# Side-chain swaps in a minibinder against a secondary thiamine-phosphate synthase

The target is a bacterial secondary thiamine-phosphate synthase enzyme.

Target sequence: MNYHTATITCQTTRPIDIIDITADVRSALEESGLQQGTVTLLSRHTTACLNINEREERLMQDMTTWLKRFIPKDGDWLHNIETIDGRDNAHSHLLGLFMNSSETIPFSEGQLMLGKWQSIFFIELDGPRPKREVLVHIQGE

Starting minibinder, 67 residues: GEESIREMALKFTPEERKKIAAIFKFIEKIGFDNYEEKVKELAEKNFDDPEKVEKAAEIVVKMLLDQ

A model of the two together, with the target as the first chain:
Amino acid sequence: MNYHTATITCQTTRPIDIIDITADVRSALEESGLQQGTVTLLSRHTTACLNINEREERLMQDMTTWLKRFIPKDGDWLHNIETIDGRDNAHSHLLGLFMNSSETIPFSEGQLMLGKWQSIFFIELDGPRPKREVLVHIQGE
Amino acid sequence: GEESIREMALKFTPEERKKIAAIFKFIEKIGFDNYEEKVKELAEKNFDDPEKVEKAAEIVVKMLLDQ
């Protein structure tokens, strides 16, 4: 059993920013030299998440629209009372209750076992941000 | 452990905290190229006390990176 770790960093440019990190995860797997096992991804943030979904432009726009509607920024949220920076990000934390902090993906023959329509998304919920981190932990042979 | 953004910011007056928030929002608007240097420069323009300059810049960087 071997282990490999890497960190994917992202700069985000919008309040809700959906970034396909599949290629970055594949690069980390390739660097590991491992052929079969499990990749675990962890968003290292309480206001940004991971999800496996379809990379399709209209659907990604719907994802953004849905996230803004589901838990609005301008709710009467206790977390936003007397904020120092005016960031008012209770909605970002609350949205995280419905998305994953981590994703686990098996791999074989050096390849992620994703379905044809599956992409790995990093989802910014409190952007823009100069640096977001996703930990990549790979274990296998 | 490490002092929170709230603990650090409460050592500033409300008027001073508005300056810190303004720096933060300006950086979000113009983007993040050389942002640490820009934050320091803006803090120097907004505060006379070198210690307050350092602390204000630290707060803005933490606001950009935390959570």
């Amino acid at each position: 059993m071997n282990y490999h770790t890497a960190t994917i960093t992202c700069q985000t440019t919008r309040p809700i920013d959906i970034i396909d990190i599949t290629a970055d995860v594949r690069s980390a797997l390739e660097e590991s030299g491992l052929q079969q096992g499990t990749v675990t991804l962890l968003s290292r943030h309480t206001t940004a998440c991971l999800n496996i979904n379809e990379r399709e432009e209209r659907l990604m726009q719907d994802m953004t629209t849905w996230l803004k509607r589901f838990i609005p920024k301008d709710g009467d949220w206790l977390h936003n009372i007397e904020t120092i920076d005016g960031r008012d990000n209770a909605h970002s934390h609350l949205l995280g209750l419905f998305m994953n902090s981590s994703e686990t993906i098996p791999f074989s023959e050096g390849q992620l076992m994703l379905g044809k329509w599956q992409s790995i998304f990093f989802i910014e919920l409190d952007g823009p941000r100069p640096k977001r981190e996703v930990l990549v932990h790979i274990q296998g042979e | 452990g490490e002092e929170s953004i709230r603990e650090m910011a409460l050592k500033f007056t409300p008027e001073e905290r508005k300056k810190i928030a303004a720096i933060f929002k300006f950086i979000e608007k113009i983007g993040f190229d050389n942002y640490e240097e820009k934050v320091k420069e803006l803090a120097e323009k907004n505060f006379d006390d070198p210690e307050k300059v350092e602390k204000a810049a630290e707060i803005v960087v933490k606001m950009l990176l935390d959570q």

The site consists mostly of target loops, including H45–T47, I84–N89 and D126–K131, with Q11, T12 and R132 on strands and H93 in a helix. All structures and binding changes here are computed, and none has been checked by measurement. Each variant carries swaps in the binder and is compared with the incumbent, the best design so far.

## 1. Q67→V

Predicted binding is weaker with Q67→V. The binder's terminal glutamine hydrogen-bonds to target T46 and T47 through its backbone, and to N89 and H93 through its side chain. Valine cannot make those side-chain bonds, a plausible cost, though the variant has no reliable pose.

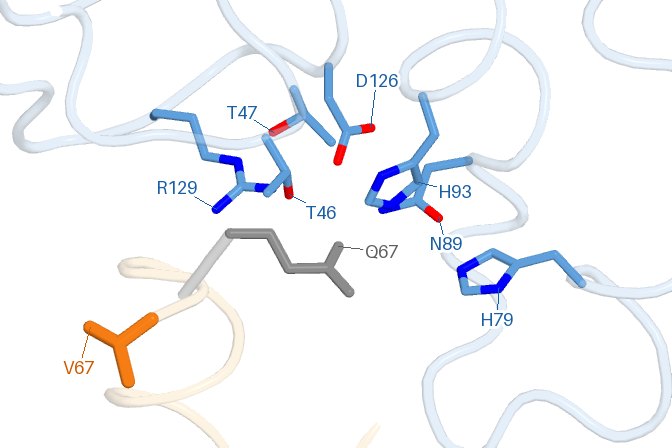
Q67→V overlaid on the earlier pose, with the old side chain gray, the new one orange, and target residues including T46, T47, N89 and H93 blue. The close-ups each come from a single predicted structure, whose polar contacts are dashed; the text follows the consensus of the predictions, so the two can differ.

## 2. L64→I

L64→I ranks lower. In binder helix 4, leucine rests against target P130 while its backbone hydrogen-bonds to R129. Isoleucine branches closer to the backbone and may fit the helix less well, but its placement is uncertain.

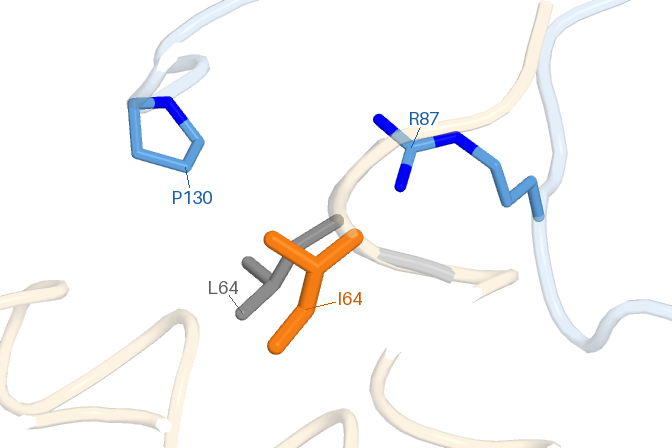
L64→I beside target R87 and P130.

## 3. L65→D

L65→D is predicted to diminish binding sharply. This helix 4 leucine only grazes target H45, R129, P130 and K131, and the variant cannot be placed confidently. Such light contacts do not explain so large a drop.

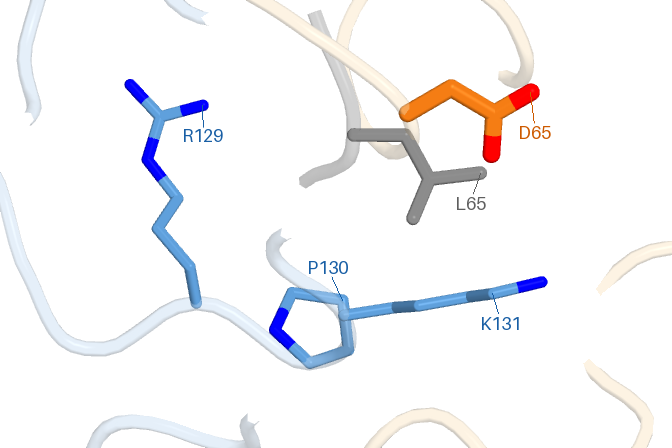
L65→D with target R129, P130 and K131.

## 4. K25→R + L65→Q

The K25→R + L65→Q variant is expected to be a weaker binder. In binder helix 2, K25 brushes target D85 and G86, whereas arginine holds no lasting contact. Binder Q65 just reaches target R129 and P130. Position 65 may prefer a nonpolar residue, but the swaps cannot be separated.

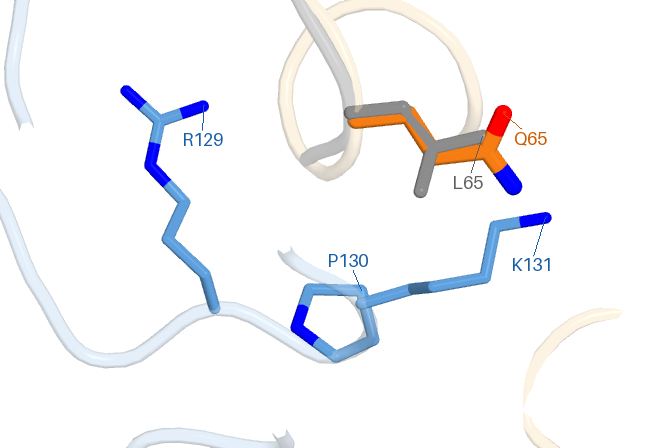
L65→Q near target R129, P130 and K131.

## 5. F24→Y

F24→Y leaves predicted binding about the same. Either ring on binder helix 2 lies against target R87, and tyrosine adds a hydrogen bond to it. That bond may merely replace one with water. The starting design remains the incumbent.

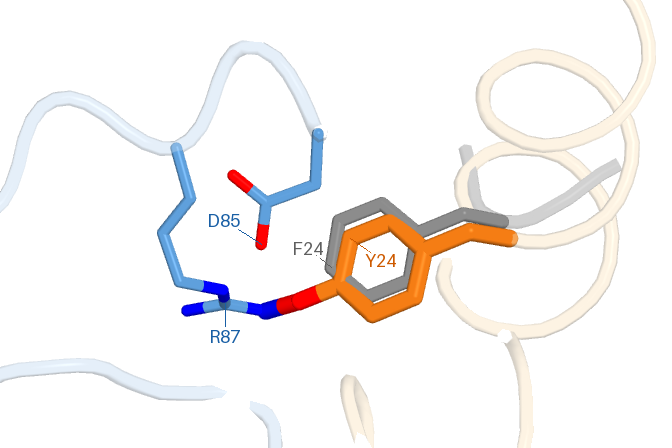
F24→Y beside target D85 and R87.

## 6. A9→K + F32→D

A9→K + F32→D ranks far lower. Binder A9, in helix 1, touches target I84, while the binder's loop residue F32 nestles among target Q11, P128, R129 and P130. Both swaps put charge where a nonpolar side chain was packed, so either could be responsible. No dependable pose emerges.

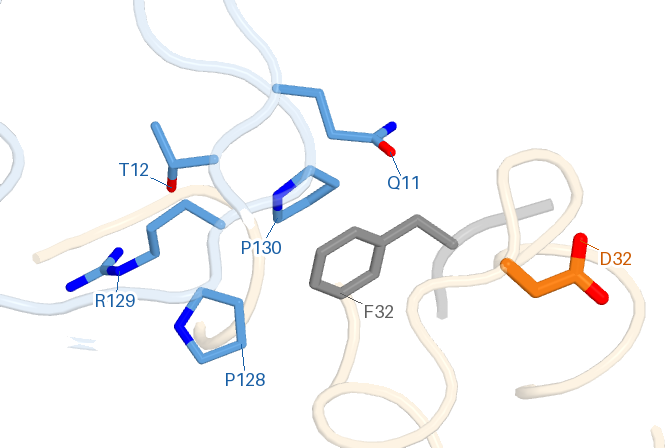
F32→D overlaid on the earlier pose, with target Q11, T12 and P128–P130.

## 7. F32→W + N46→L

Predicted binding is much weaker with F32→W + N46→L. The first swap enlarges the ring facing target Q11 and P128–P130. The second alters a helix 3 residue that has no persistent target contact. Without a trustworthy pose, the cause could be either swap or their combination.

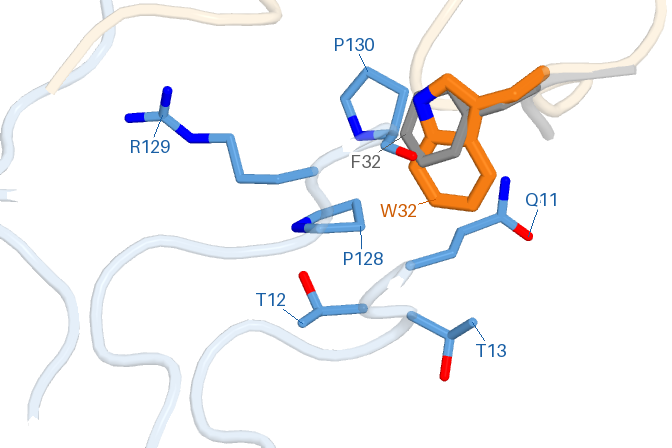
F32→W among target Q11–T13 and P128–P130.

## 8. F32→D

F32→D alone is predicted to diminish binding greatly, so this swap does harm even without A9→K. The new contacts are uncertain, but a small, charged aspartate is probably a poor substitute for an aromatic face against target prolines P128 and P130.

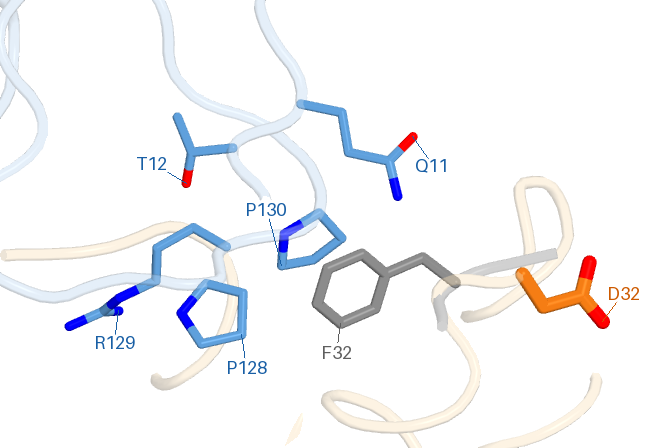
F32→D with target Q11, T12 and P128–P130.

## 9. Y35→I + Q67→D

Y35→I + Q67→D ranks lower. Binder helix 3 loses the ring that leans on target P130, and the terminus loses the amide that bonds to target N89 and H93. Aspartate is shorter and cannot donate side-chain hydrogen bonds. Either loss could matter, and the pose is unresolved.

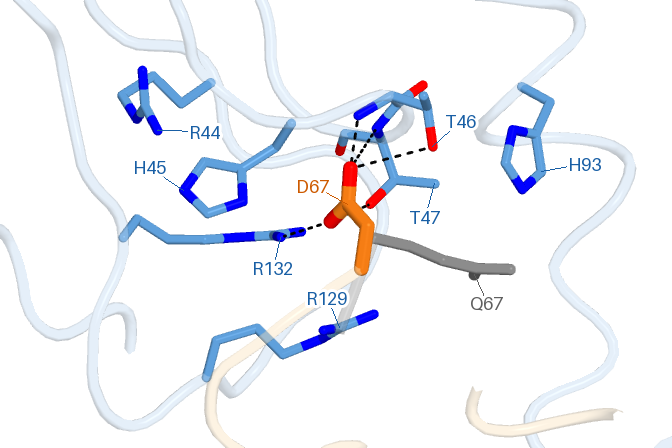
Q67→D near target R44–T47, H93, R129 and R132.

## 10. A9→L + F32→W

A9→L + F32→W is predicted to boost binding greatly. Binder L9 reaches target D85 as well as I84. Binder W32 keeps the phenylalanine's packing partners and adds hydrogen bonds to the backbone of target T12 and R129. Tryptophan offers a broad ring plus an NH donor, which may suit this patch.

Elsewhere, binder L10 now meets target I84, M63 settles against target R87, and D66 takes over from E28 as the binder's salt-bridge partner for R87. Binder R6 loses its bond to the backbone of target E82.

Neither swap earns sole credit, and variant 7 shows that tryptophan does not guarantee a gain. Both swaps carry forward in the new incumbent.

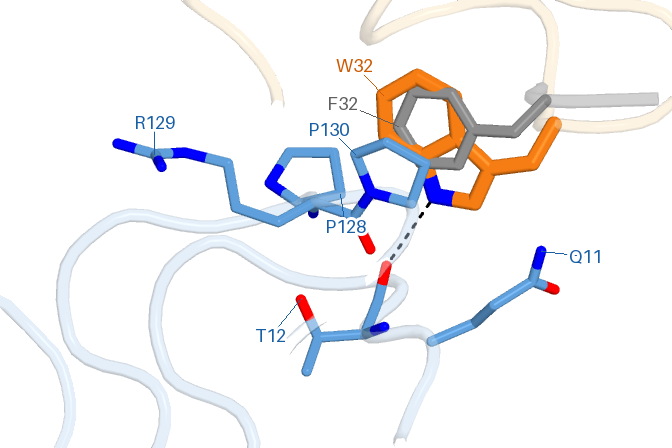
F32→W beside target Q11, T12 and P128–P130.

## 11. Y35→Q + D66→M

With Y35→Q + D66→M, the design is expected to be a much weaker binder. In the binder's tail, D66 pairs with target R87 and bonds through its backbone to R129. Methionine cannot form the salt bridge, and glutamine at 35 offers no ring to target P130. Both may contribute, though the pose is too uncertain to tell.

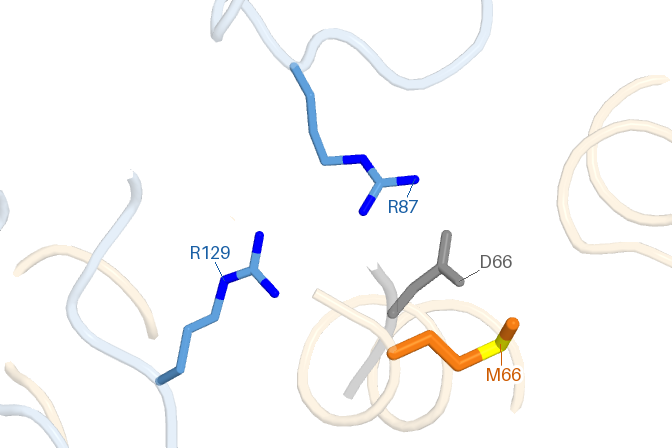
D66→M overlaid on the earlier pose, with target R87 and R129.

## 12. Q67→V

On the new incumbent, Q67→V again ranks lower. Glutamine's hydrogen bonds to target T46, T47 and N89 give way to a glancing contact with H45. The backbone of binder D66 switches from target R129 to H45, and binder E28 gains a salt bridge to target R129. The tail seems to lose its anchor, and the new contacts apparently fail to compensate.

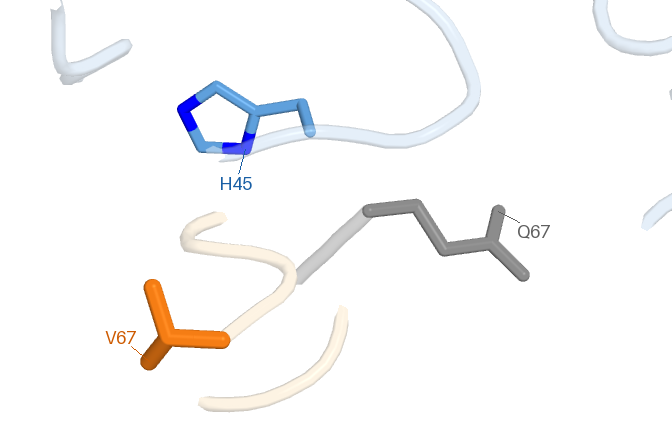
Q67→V near target H45, with the old binder overlaid on the new pose.

## 13. E28→Q

Predicted binding is stronger with E28→Q. This helix 2 position still sits against target P128 and now hydrogen-bonds to its backbone. An amide can donate to a backbone carbonyl, which glutamate cannot. With the salt bridge to target R87 already gone, losing the charge probably costs little. Q28 joins L9 and W32 in the incumbent.

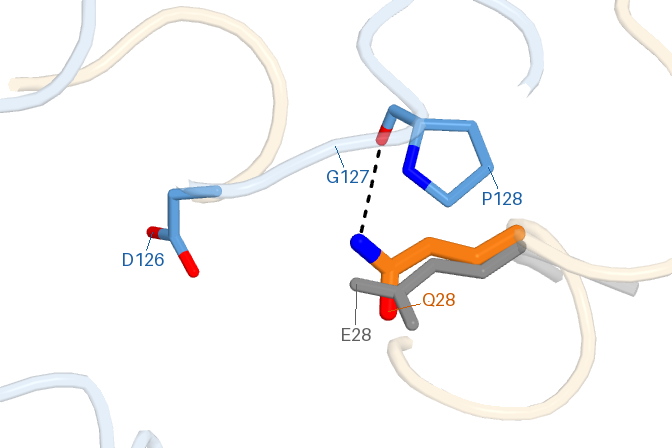
E28→Q beside target D126, G127 and P128.

## 14. D66→A

D66→A ranks far lower. Alanine removes the carboxylate that pairs with target R87, and no reliable pose remains. Since the backbone bond to target R129 needs no particular side chain, the lost charge is the likelier cause, consistent with variant 11.

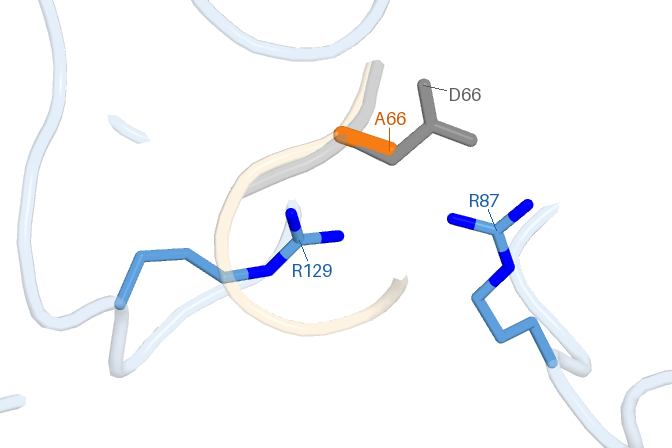
D66→A with target R87 and R129.

## 15. W32→I

W32→I is expected to give a far weaker binder. Isoleucine has neither the flat ring that covers target Q11 and P128–P130 nor a side-chain donor for the target backbone. Its placement is uncertain, but hydrophobicity alone appears insufficient here.

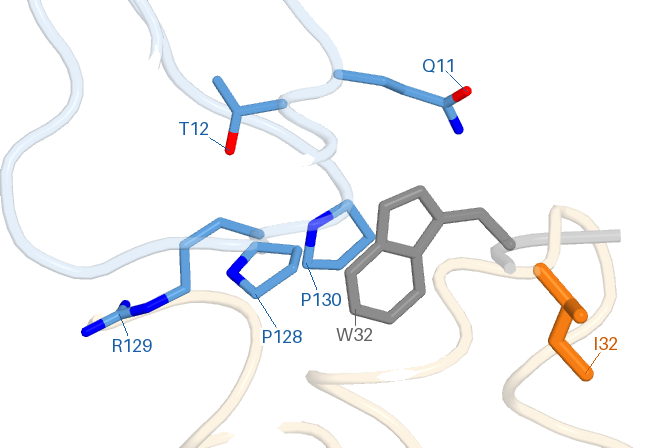
W32→I overlaid on the earlier pose, with target Q11, T12 and P128–P130.

## 16. Q67→R

Q67→R is predicted to diminish binding. The backbone bonds to target T46 and T47 survive, but the bond to N89 disappears and the new positive charge lies near target R87. Repulsion may add to the cost of losing glutamine's amide, which every replacement tried here lacks.

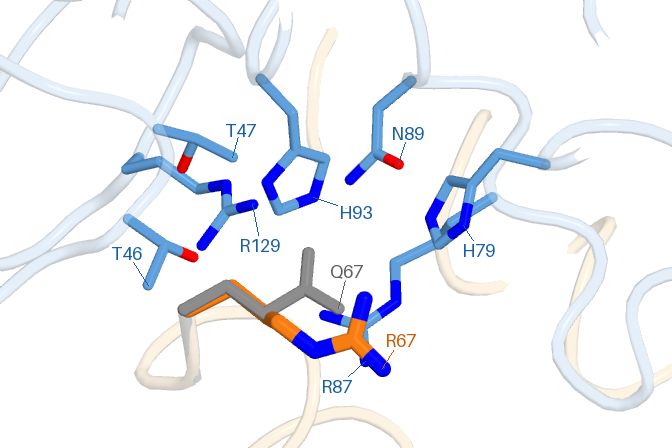
Q67→R among target T46, T47, R87, N89 and H93.

## 17. W32→D + M63→Y

Predicted binding is much weaker with W32→D + M63→Y. Binder D32 has no stable target contact, and binder R6 leaves target I84. In helix 4, Y63 keeps methionine's contacts with target D85 and R87 and adds hydrogen bonds to D85 and R129. Binder Q28 also picks up target D126 and G127. Losing the ring at 32 probably outweighs these gains, in line with variants 8 and 15, but M63→Y is untested alone.

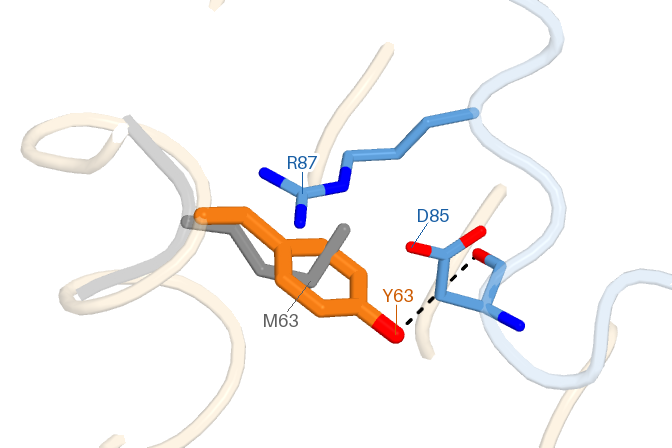
M63→Y beside target D85 and R87.

## The final design and what the target wants

The best design is variant 13, carrying A9→L + E28→Q + F32→W. It ranks far higher than the start, and its interface is predicted with confidence.

Final sequence: GEESIREMLLKFTPEERKKIAAIFKFIQKIGWDNYEEKVKELAEKNFDDPEKVEKAAEIVVKMLLDQ

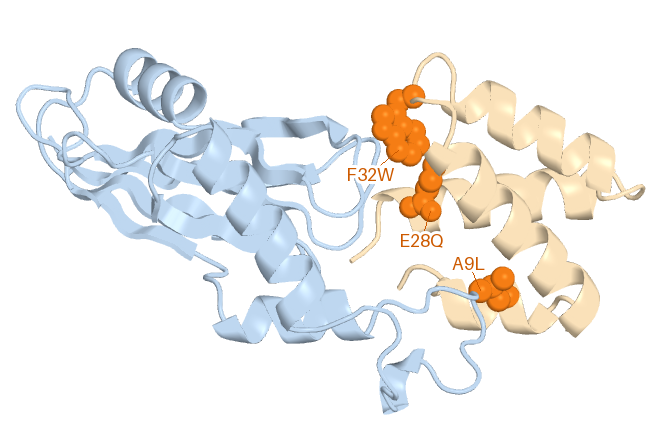
The final complex, with the target pale blue, the binder pale orange and side chains that differ from the start as orange spheres.

The predictions favor an aromatic residue at binder position 32 against target Q11 and P128–P130. The best combination tried pairs tryptophan there with leucine at 9, facing target I84 and D85. Nearby, binder Q28 supplies a neutral donor to the backbone of target P128, while binder Y35 and L64 cover target P130.

In the binder's tail, they favor aspartate at 66 opposite target R87, and glutamine at 67 reaching target N89 while its backbone holds T46 and T47. Leucine is best kept at 65 despite its light contact, and position 24 accepts phenylalanine or tyrosine.

They disfavor aspartate or isoleucine at 32, isoleucine at 64, aspartate at 65, losing the charge at 66, and replacing the terminal glutamine with valine or arginine.